The target is the sarcoplasmic calcium-binding protein-like of Liolophura japonica.

Target sequence: MDLDMYIQKKWTALFKFANFSQTGKFTFAEAMEYPVQLLRAGKVEHAFVLARAYKKHWDSILEALDKPKDEASVGQDDWVKAQTIVSKQDWYLRELIPTATMAFIDIMDIDKDGTVSFEEWRNYYTMQGVKSEEFIRSTFAKMDSNNDGVISRKEFEHALKVYNSRHEPGNDYSFLYTLD

Starting minibinder: QSEEEERKKLLKVAVKFFEKLFGRISKGKLRKIFKKVMGGDIDPFPDDIDEFKEEIKKLSRKQLDELIVLFFKEV

In silico complex, binder last:
């Protein structure tokens, strides 16, 4: 598989994970799901910051497609094409990914100890509709690279940065969103 | 009921979020947003923050979800 086809496969997997309605048409409302979760948790400032980052991403996806800012949805093939362009922009890795990482930890880290336990990890995937206990355990084990029984903030930050910048089969955390 | 408790929790955070945005969004944009959420014209249209907040308090759970998403378009 050539590099371009592999990158498109990764972004297709991310789209299918993010499009939890399973419609094949990703909406702004779906893009704002994690900002909504933060807001419902009473984390109004974090919700505001994340929503700004995700709106910039949404607007950038539409711009890469020459679509108007009020476009209602983006189909899978269009989204993957635009994501391939947008993910190469400097702000994506330097602004979006760190912001999203902080938000995911805030959402997952129920006991607020700065790490993600297996139970918190299972809850996250279960909420996304993942049924396989073996898959959930396997992904946790791969994330816990120093084998200390939790996923640290640093491990999660590294994983998300690598997923979004390195495109190497078996070595880029692509397992995070490959939910078959 | 469980649905009303969820609506009240969402209402509380929606009002707090609106308070952060009110000075950052034009009144024209606010009127478009509220008209879309309510499905038609409001007579009279809200003029100040307190009147907008009173309209927010009337919204269903589903309308509050839509309002929040439209607010996120303005961040």
């Amino acid at each position: 598989m050539d590099l371009d086809m592999y990158i498109q496969k990764k972004w297709t997997a991310l789209f299918k994970f993010a499009n939890f309605s399973q419609t094949g048409k990703f909406t702004f409302a779906e893009a704002m799901e994690y900002p909504v979760q933060l807001l419902r948790a009473g984390k109004v400032e974090h919700a505001f910051v994340l929503a700004r980052a995700y709106k910039k991403h949404w607007d950038s996806i539409l711009e890469a497609l020459d679509k108007p800012k009020d476009e209602a949805s983006v189909g899978q093939d269009d989204w993957v094409k635009a994501q391939t362009i947008v993910s190469k922009q400097d702000w994506y890795l330097r602004e979006l990914i760190p912001t999203a990482t902080m938000a995911f930890i805030d959402i997952m880290d129920i006991d607020k100890d700065g790490t993600v336990s297996f139970e918190e990890w299972r809850n996250y995937y279960t909420m996304q509709g993942v049924k396989s206990e073996e898959f959930i355990r396997s992904t946790f084990a791969k994330m816990d690279s120093n084998n200390d029984g939790v996923i640290s903030r640093k491990e999660f930050e590294h994983a998300l940065k690598v997923y979004n910048s390195r495109h190497e089969p078996g070595n880029d955390y692509s397992f995070l969103y490959t939910l078959d | 009921q469980s649905e009303e408790e969820e609506r009240k929790k969402l209402l509380k955070v929606a009002v707090k979020f609106f308070e952060k945005l009110f000075g950052r969004i034009s009144k024209g944009k606010l009127r478009k947003i509220f008209k879309k959420v309510m499905g038609g014209d409001i007579d009279p249209f809200p003029d100040d923050i307190d009147e907008f907040k009173e309209e927010i308090k009337k919204l269903s759970r589903k309308q509050l979800d839509e309002l929040i998403v439209l607010f996120f378009k303005e961040v």

All structures and binding effects described here come from computer modelling, and none has been measured.

## Trial 1: Positions 73 and 75

K73Y+V75Q alters the end of the starting binder, the first template. Its Lys73 rests on target Phe28, and Val75 on target Phe48, Ala51, Arg52 and Lys55. The pair is predicted to impair binding and is dropped. Tyr73 adds contact with target Lys55 and a hydrogen bond to the backbone of target Lys69, but Gln75 only grazes its site. Polar glutamine may be a poor substitute for valine there.

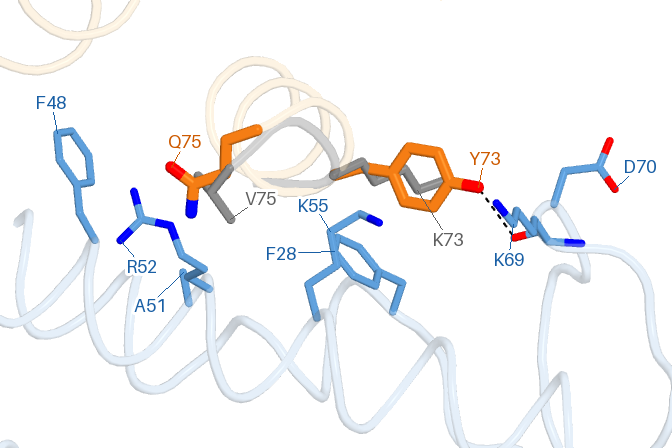
V75Q+K73Y, with old side chains in gray, new ones in orange and target residues, including Phe28, Phe48 and Lys55, in blue. Here and below, any dashes link polar atoms that lie close in one sampled model; the text follows the consensus of the predictions, so the two can differ.

## Trial 2: Positions 10, 13, 20 and 72

L10E+V13M+K20W+F72W replaces Leu10, near target Arg40; Val13, on target Leu39; Lys20, paired with target Glu45; and Phe72, on target Phe28, Met32, Pro35, Val36 and Ala51. Together the edits are predicted to impair binding. Glu10 gains a salt bridge to Arg40, while Trp20 forfeits the one to Glu45. Trp72 leaves Phe28 and reaches target Phe48, and binder Val75 loses most of its contacts, perhaps crowded by the larger rings.

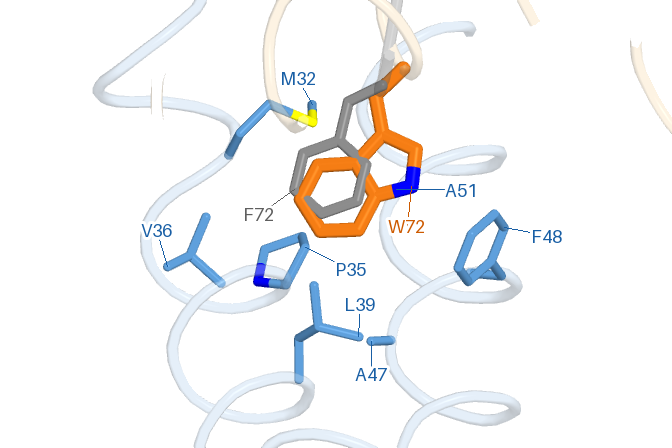
F72W among target Met32, Pro35, Leu39, Phe48 and Ala51.

## Trial 3: Positions 13 and 75

V13P+V75L exchanges two valines, one against target Leu39 and the other on the target patch around Phe48 and Arg52. This is predicted to improve binding, and the variant becomes the template. Pro13 keeps Leu39, Leu75 holds target Phe48, Ala51 and Arg52, and binder Phe72 trades target Val36 for Leu39. Leucine may fill the terminal site better, but such similar contacts do not clearly explain the gain.

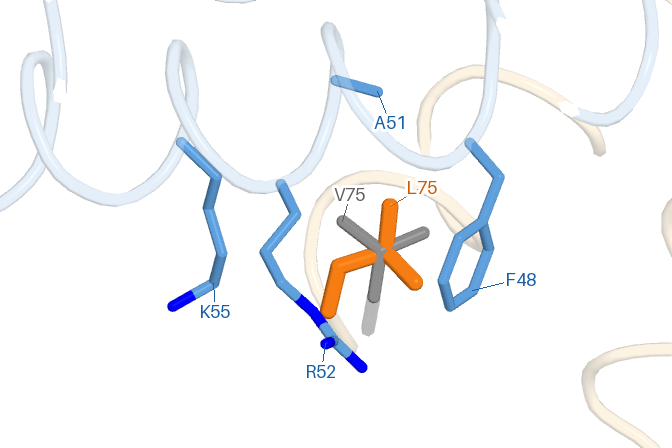
V75L beside target Phe48, Ala51, Arg52 and Lys55.

## Trial 4: Positions 11, 61, 72 and 73

In L11I+R61Y+F72M+K73F, the outgoing Leu11 has no stable partner, Arg61 lies near the similarly charged target Arg40, and Phe72 and Lys73 share target Phe28. The set is predicted to improve binding, and all four edits are carried forward.

Ile11 stays out of the interface, while Tyr61 hydrogen-bonds to Arg40. Flexible Met72 fits against target Phe28, Met32, Pro35, Val36 and Ala51. Phe73 meets target Phe28 and Asp70, and its backbone hydrogen-bonds to target Lys55. Better nonpolar packing and relief of repulsion are both plausible causes, though no edit is isolated.

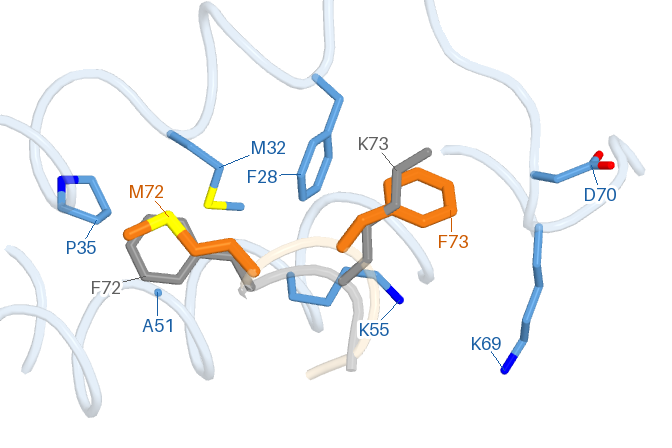
F72M+K73F with target Phe28, Met32, Pro35, Lys55 and Asp70.

## Trial 5: Positions 24 and 61

R24V+Y61R removes Arg24, which lies on target Phe48 near target Arg52, and Tyr61, the hydrogen-bond partner of target Arg40. Predicted binding is about the same, so the template stands. Val24 makes no lasting contact, and Arg61 again faces a positive charge. Unless the edits offset each other, neither old residue is essential, which suggests that the previous gain owes more to positions 72 and 73.

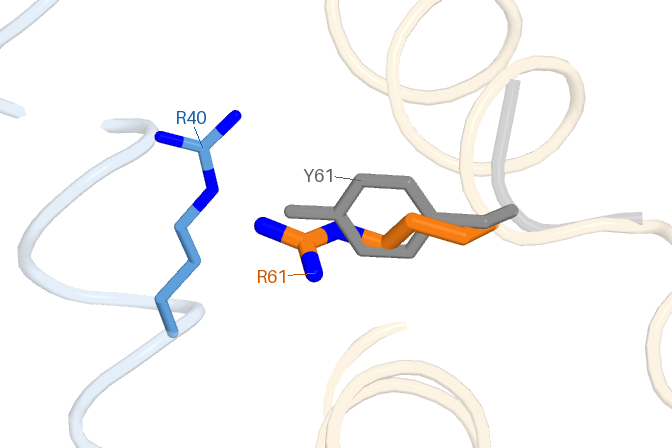
Y61R next to target Arg40.

## Trial 6: Positions 16 and 20

K16E+K20R changes Lys16, which leans on target Val44, and Lys20, which bridges to target Glu45 and touches target Phe48. The pair is predicted to leave binding essentially unchanged and is not adopted. All these contacts persist. Arginine preserves the charge at 20, while position 16 probably touches Val44 through its hydrocarbon stem, which glutamate also offers.

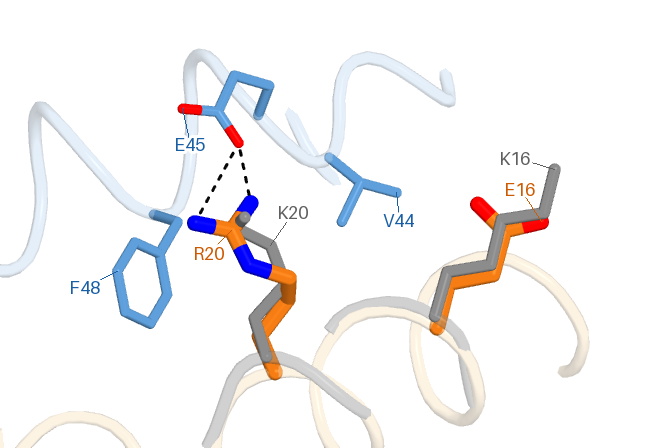
K20R+K16E facing target Val44, Glu45 and Phe48.

## Trial 7: Positions 20, 21, 68 and 73

K20V+L21F+I68Q+F73W replaces Lys20, the partner of target Glu45; Leu21, at the edge of target Phe48; Ile68, on target Leu39; and Phe73, on target Phe28 and Asp70. The combination is predicted to impair binding. Trp73 reproduces the old contacts, but Val20 cannot form the salt bridge, and binder Phe21 and Arg24 lie clear of Phe48. Gln68 sets an amide against nonpolar Leu39, a mismatch that may add to the cost.

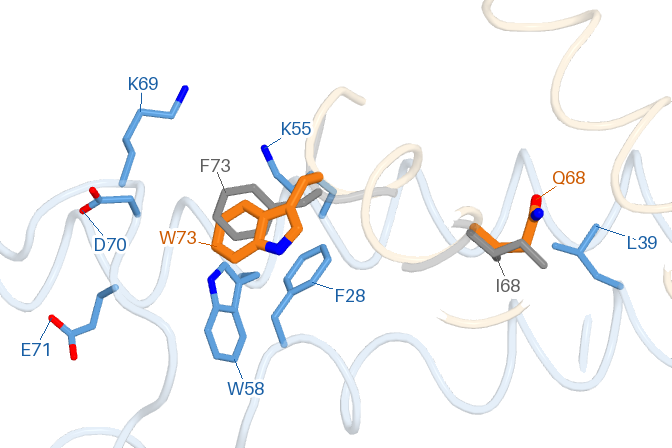
F73W+I68Q with target Phe28, Leu39, Lys55 and Asp70.

## Trial 8: Positions 1 and 69

Q1M+V69L edits Gln1, which has no regular contact with the target, and Val69, which sits on target Phe28 and Ala29. The change is predicted to improve binding, and both edits enter the template. Met1 remains unengaged, whereas Leu69 keeps both partners and also reaches target Met32. Its extra carbon, extending the nonpolar contact, is the likelier source of the gain.

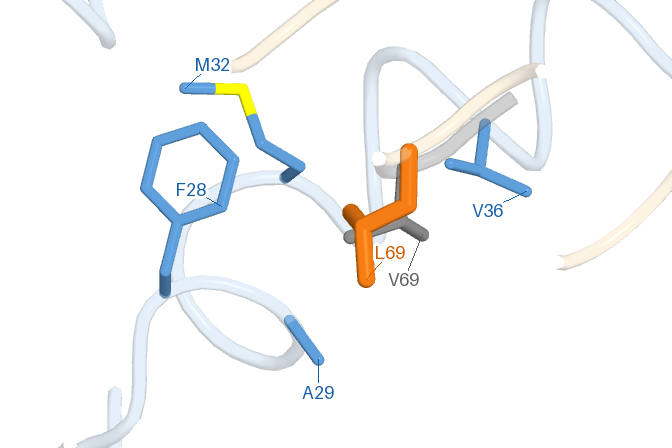
V69L against target Phe28, Ala29, Met32 and Val36.

## Trial 9: Positions 17 and 61

F17M+Y61F concerns Phe17, which spans target Leu39 and Phe48, and Tyr61, which lies against target Arg40 and hydrogen-bonds to it. These edits are predicted to impair binding severely. Met17 merely brushes Leu39, Phe61 has no hydroxyl to offer Arg40, and binder Arg24 slips off Phe48. Since trial 5 tolerates the loss of both Tyr61 and Arg24, the missing ring at 17 is the stronger suspect.

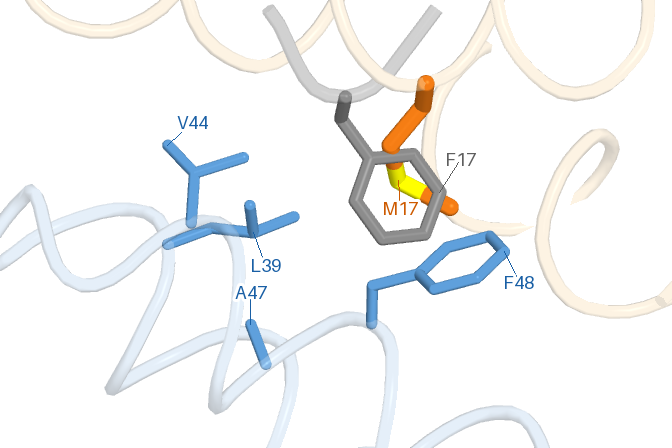
F17M near target Leu39, Val44, Ala47 and Phe48.

## Trial 10: Positions 13 and 61

P13F+Y61D replaces Pro13, on target Leu39, and Tyr61, on target Arg40. The pair is predicted to impair binding greatly. Phe13 still touches Leu39, but the binder shifts, and its Lys16 and Lys20 lose their hold on target Val44, Glu45 and Phe48. Asp61 finds no partner, although its charge complements Arg40. The bulky ring at 13 may push the first helix out of place.

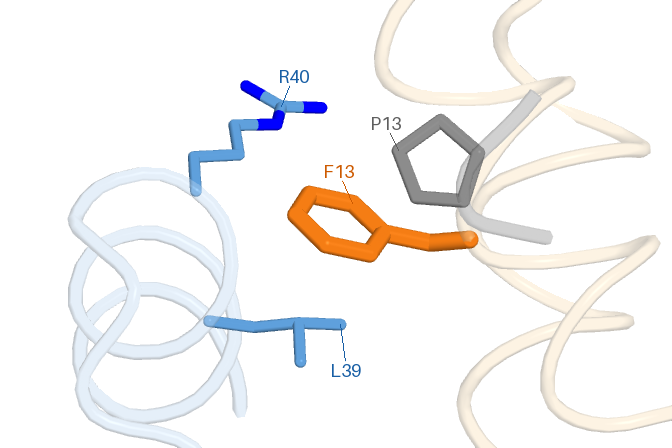
P13F by target Leu39 and Arg40, with the old binder superimposed on the new pose.

## Trial 11: Positions 10 and 75

L10H+L75M changes two leucines, Leu10 against target Arg40 and Leu75 against target Phe48, Ala51, Arg52 and Lys55. It is predicted to impair binding sharply. The binder can no longer be placed reliably, so there are no contacts to explain the result. A more polar residue beside Arg40 could be unfavorable, but this trial alone cannot separate the edits.

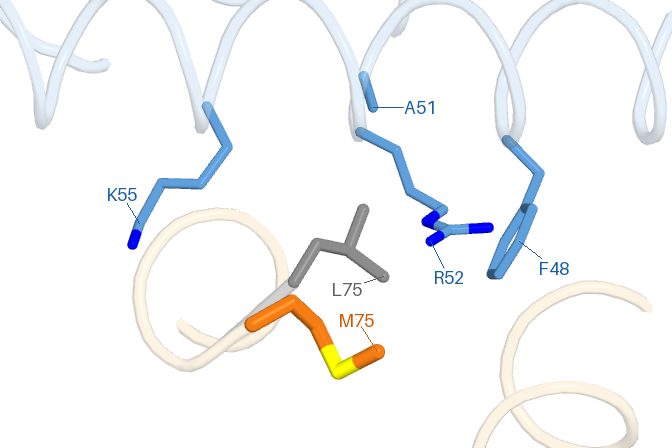
L75M with target Phe48, Ala51, Arg52 and Lys55, the variant overlaid on the template's pose.

## Trial 12: Positions 68 and 69

I68D+L69F alters neighbors on the binder's fourth helix, where Ile68 covers target Leu39 and Leu69 covers target Phe28, Ala29 and Met32. The edits are predicted to impair binding by a wide margin. The binder docks differently, with Asp68 disengaged and Phe69 reaching target Ala51, Arg52 and Lys55. Burying a carboxylate against leucine would be costly, and the ring may be too large for the original fit.

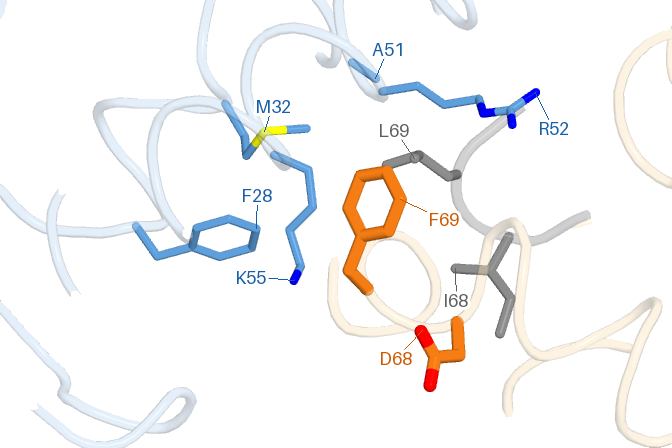
L69F+I68D with target Phe28, Met32, Ala51, Arg52 and Lys55, the old binder aligned to the new pose.

## Trial 13: Positions 17 and 21

F17G+L21R replaces Phe17, between target Leu39 and Phe48, and Leu21, which skims Phe48. This is predicted to impair binding heavily, and no dependable docking emerges. Glycine removes the ring and tends to destabilize helices, while arginine brings a charge toward a nonpolar surface. As in trial 9, the result is consistent with a central role for Phe17.

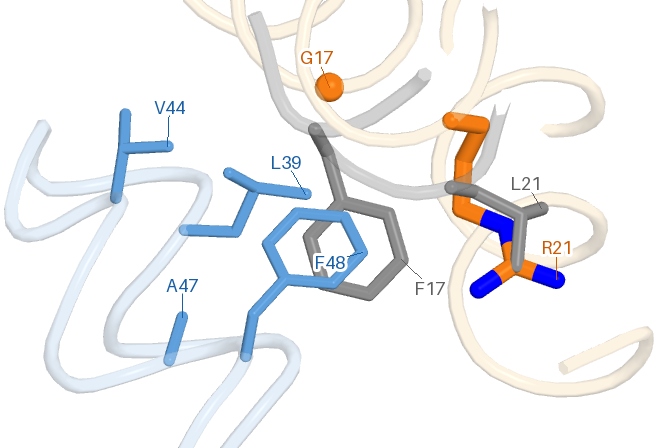
F17G+L21R with target Leu39, Val44, Ala47 and Phe48.

## Trial 14: Positions 13, 16, 20 and 69

P13S+K16R+K20V+L69G edits the binder residues that meet, respectively, target Leu39, Val44, Glu45 and the patch around Phe28. The set is predicted to impair binding strongly. Ser13 hydrogen-bonds to the Leu39 backbone, and Arg16 takes over the Glu45 salt bridge from position 20, but Gly69 scarcely reaches Phe28. The new polar bonds apparently cannot repay the lost hydrophobic packing.

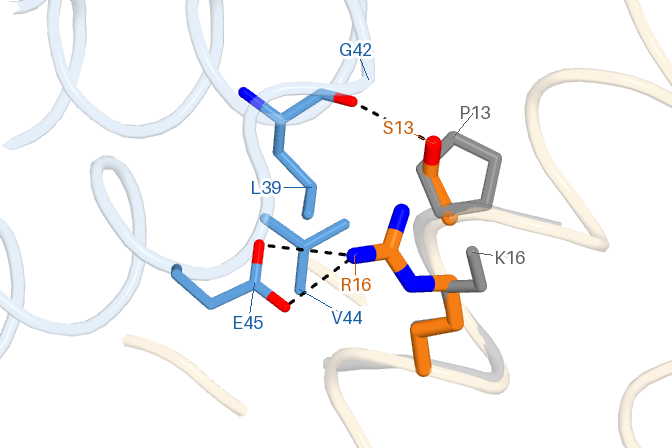
P13S+K16R alongside target Leu39, Gly42, Val44 and Glu45.

## Trial 15: Positions 13, 17, 24 and 73

P13I+F17Y+R24D+F73D changes Pro13, Phe17 and Arg24, which together cover target Leu39 and Phe48, and Phe73, on target Phe28, Lys55 and Asp70. The edits are predicted to impair binding substantially. Ile13 and Tyr17 keep their partners, and Asp73 gains a salt bridge to Lys55. However, Asp24 hardly meets target Arg52, Asp73 loses Asp70, and binder Met72 loses Phe28. A charge in place of the ring at 73 may unsettle that hydrophobic cluster.

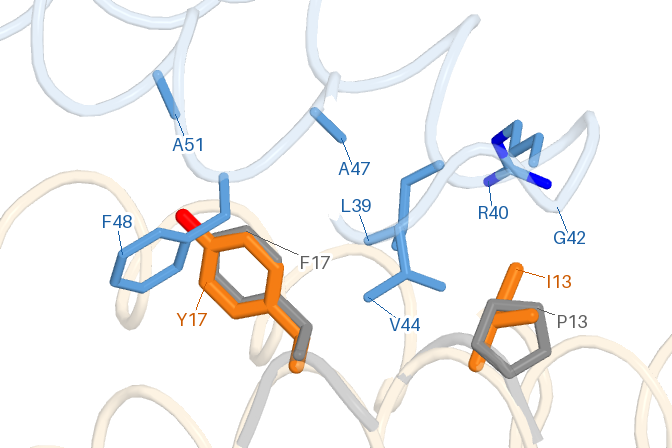
F17Y+P13I among target Leu39, Arg40, Val44 and Phe48.

## Trial 16: Positions 24 and 75

R24T+L75M replaces Arg24 and Leu75, both on target Phe48 and close to target Arg52. Binding is predicted to stay about level, and the template is retained. Thr24 is disengaged, binder Leu21 settles onto Phe48, and Met75 keeps all of leucine's contacts. Arg24 again looks dispensable, and the tolerance of Met75 points to His10 as the likely liability in trial 11.

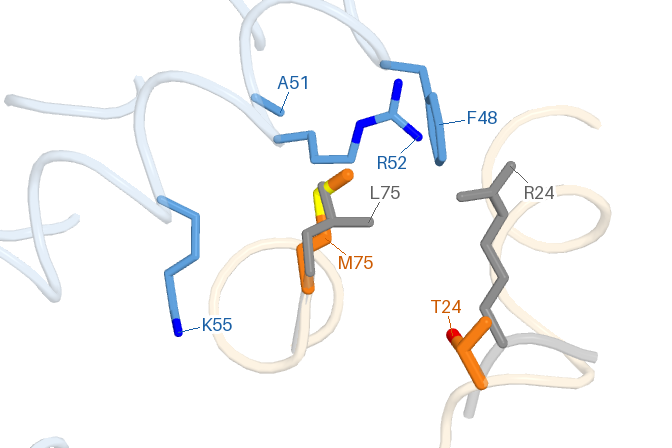
L75M+R24T near target Phe48, Ala51, Arg52 and Lys55.

## Trial 17: Positions 10, 20, 61 and 75

L10Y+K20F+Y61E+L75V changes Leu10 and Tyr61, both on target Arg40; Lys20, paired with target Glu45; and Leu75, on the target patch around Arg52. Collectively the edits are predicted to impair binding. Tyr10 and Phe20 broaden their packing, Glu61 forms a salt bridge with Arg40, and the Val75 backbone hydrogen-bonds to Arg52. The contacts give little explanation beyond the missing salt bridge to Glu45.

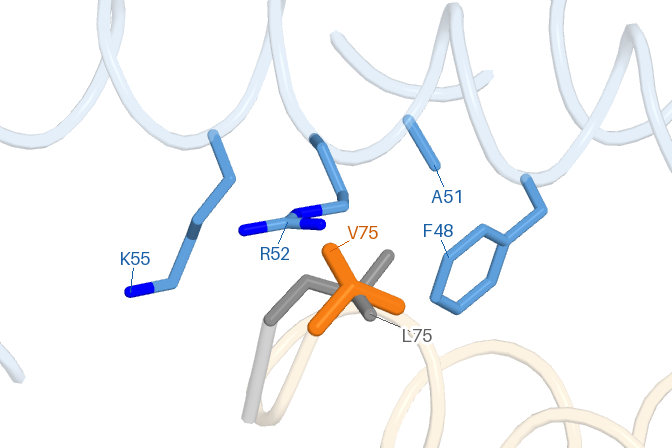
L75V against target Phe48, Ala51, Arg52 and Lys55.

## Trial 18: Positions 21, 61, 65 and 73

L21Y+Y61L+D65Q+F73K replaces Leu21, near target Phe48; Tyr61 and Asp65, which hold target Arg40 by a hydrogen bond and a salt bridge; and Phe73, on target Phe28, Lys55 and Asp70. This set is predicted to impair binding. Tyr21 stays peripheral, both polar links to Arg40 vanish, and Lys73 packs only against Phe28, though its backbone bond survives. Either weakened site could account for the decline.

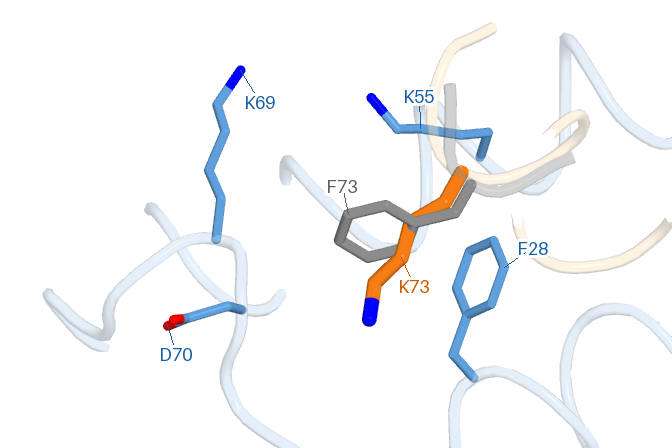
F73K beside target Phe28, Lys55, Lys69 and Asp70.

## The resulting design

The best design is the template from trial 8, which carries Q1M+L11I+V13P+R61Y+V69L+F72M+K73F+V75L. It has a confidently modelled interface and is predicted to bind far better than the starting binder.

Final sequence: MSEEEERKKLIKPAVKFFEKLFGRISKGKLRKIFKKVMGGDIDPFPDDIDEFKEEIKKLSYKQLDELILLFMFEL

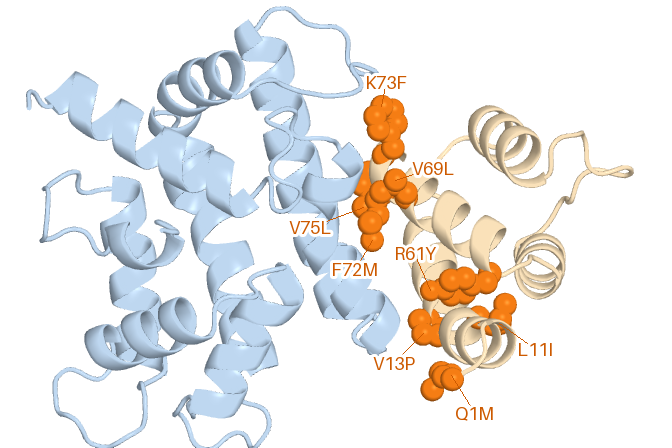
The final complex, with the target in pale blue, the binder in pale orange and side chains that differ from the start as orange spheres.

The predictions favor a binder that covers the target's nonpolar helical surface with well-sized hydrophobic side chains. Binder Leu69, Met72 and Phe73 gather around target Phe28. An aromatic ring at binder position 17 spans target Leu39 and Phe48, while compact Pro13 and aliphatic Ile68 also cover Leu39. Leucine or methionine at 75 suits the patch around target Ala51. Because the edits come in groups, these individual preferences remain inferences.

At the polar rim, the favored designs keep a positive residue at binder position 20 for target Glu45, and place Leu10, Tyr61 and Asp65 around target Arg40. Binder positions 16 and 24 appear permissive, and 61 seems to accept arginine too.

The predictions disfavor variants with glycine at 17 or 69, polar or charged residues at 10, 68, 73 or 75, or bulkier aromatic side chains at 13, 69 or 72. An added salt bridge or hydrogen bond is not expected to make up for lost hydrophobic contact.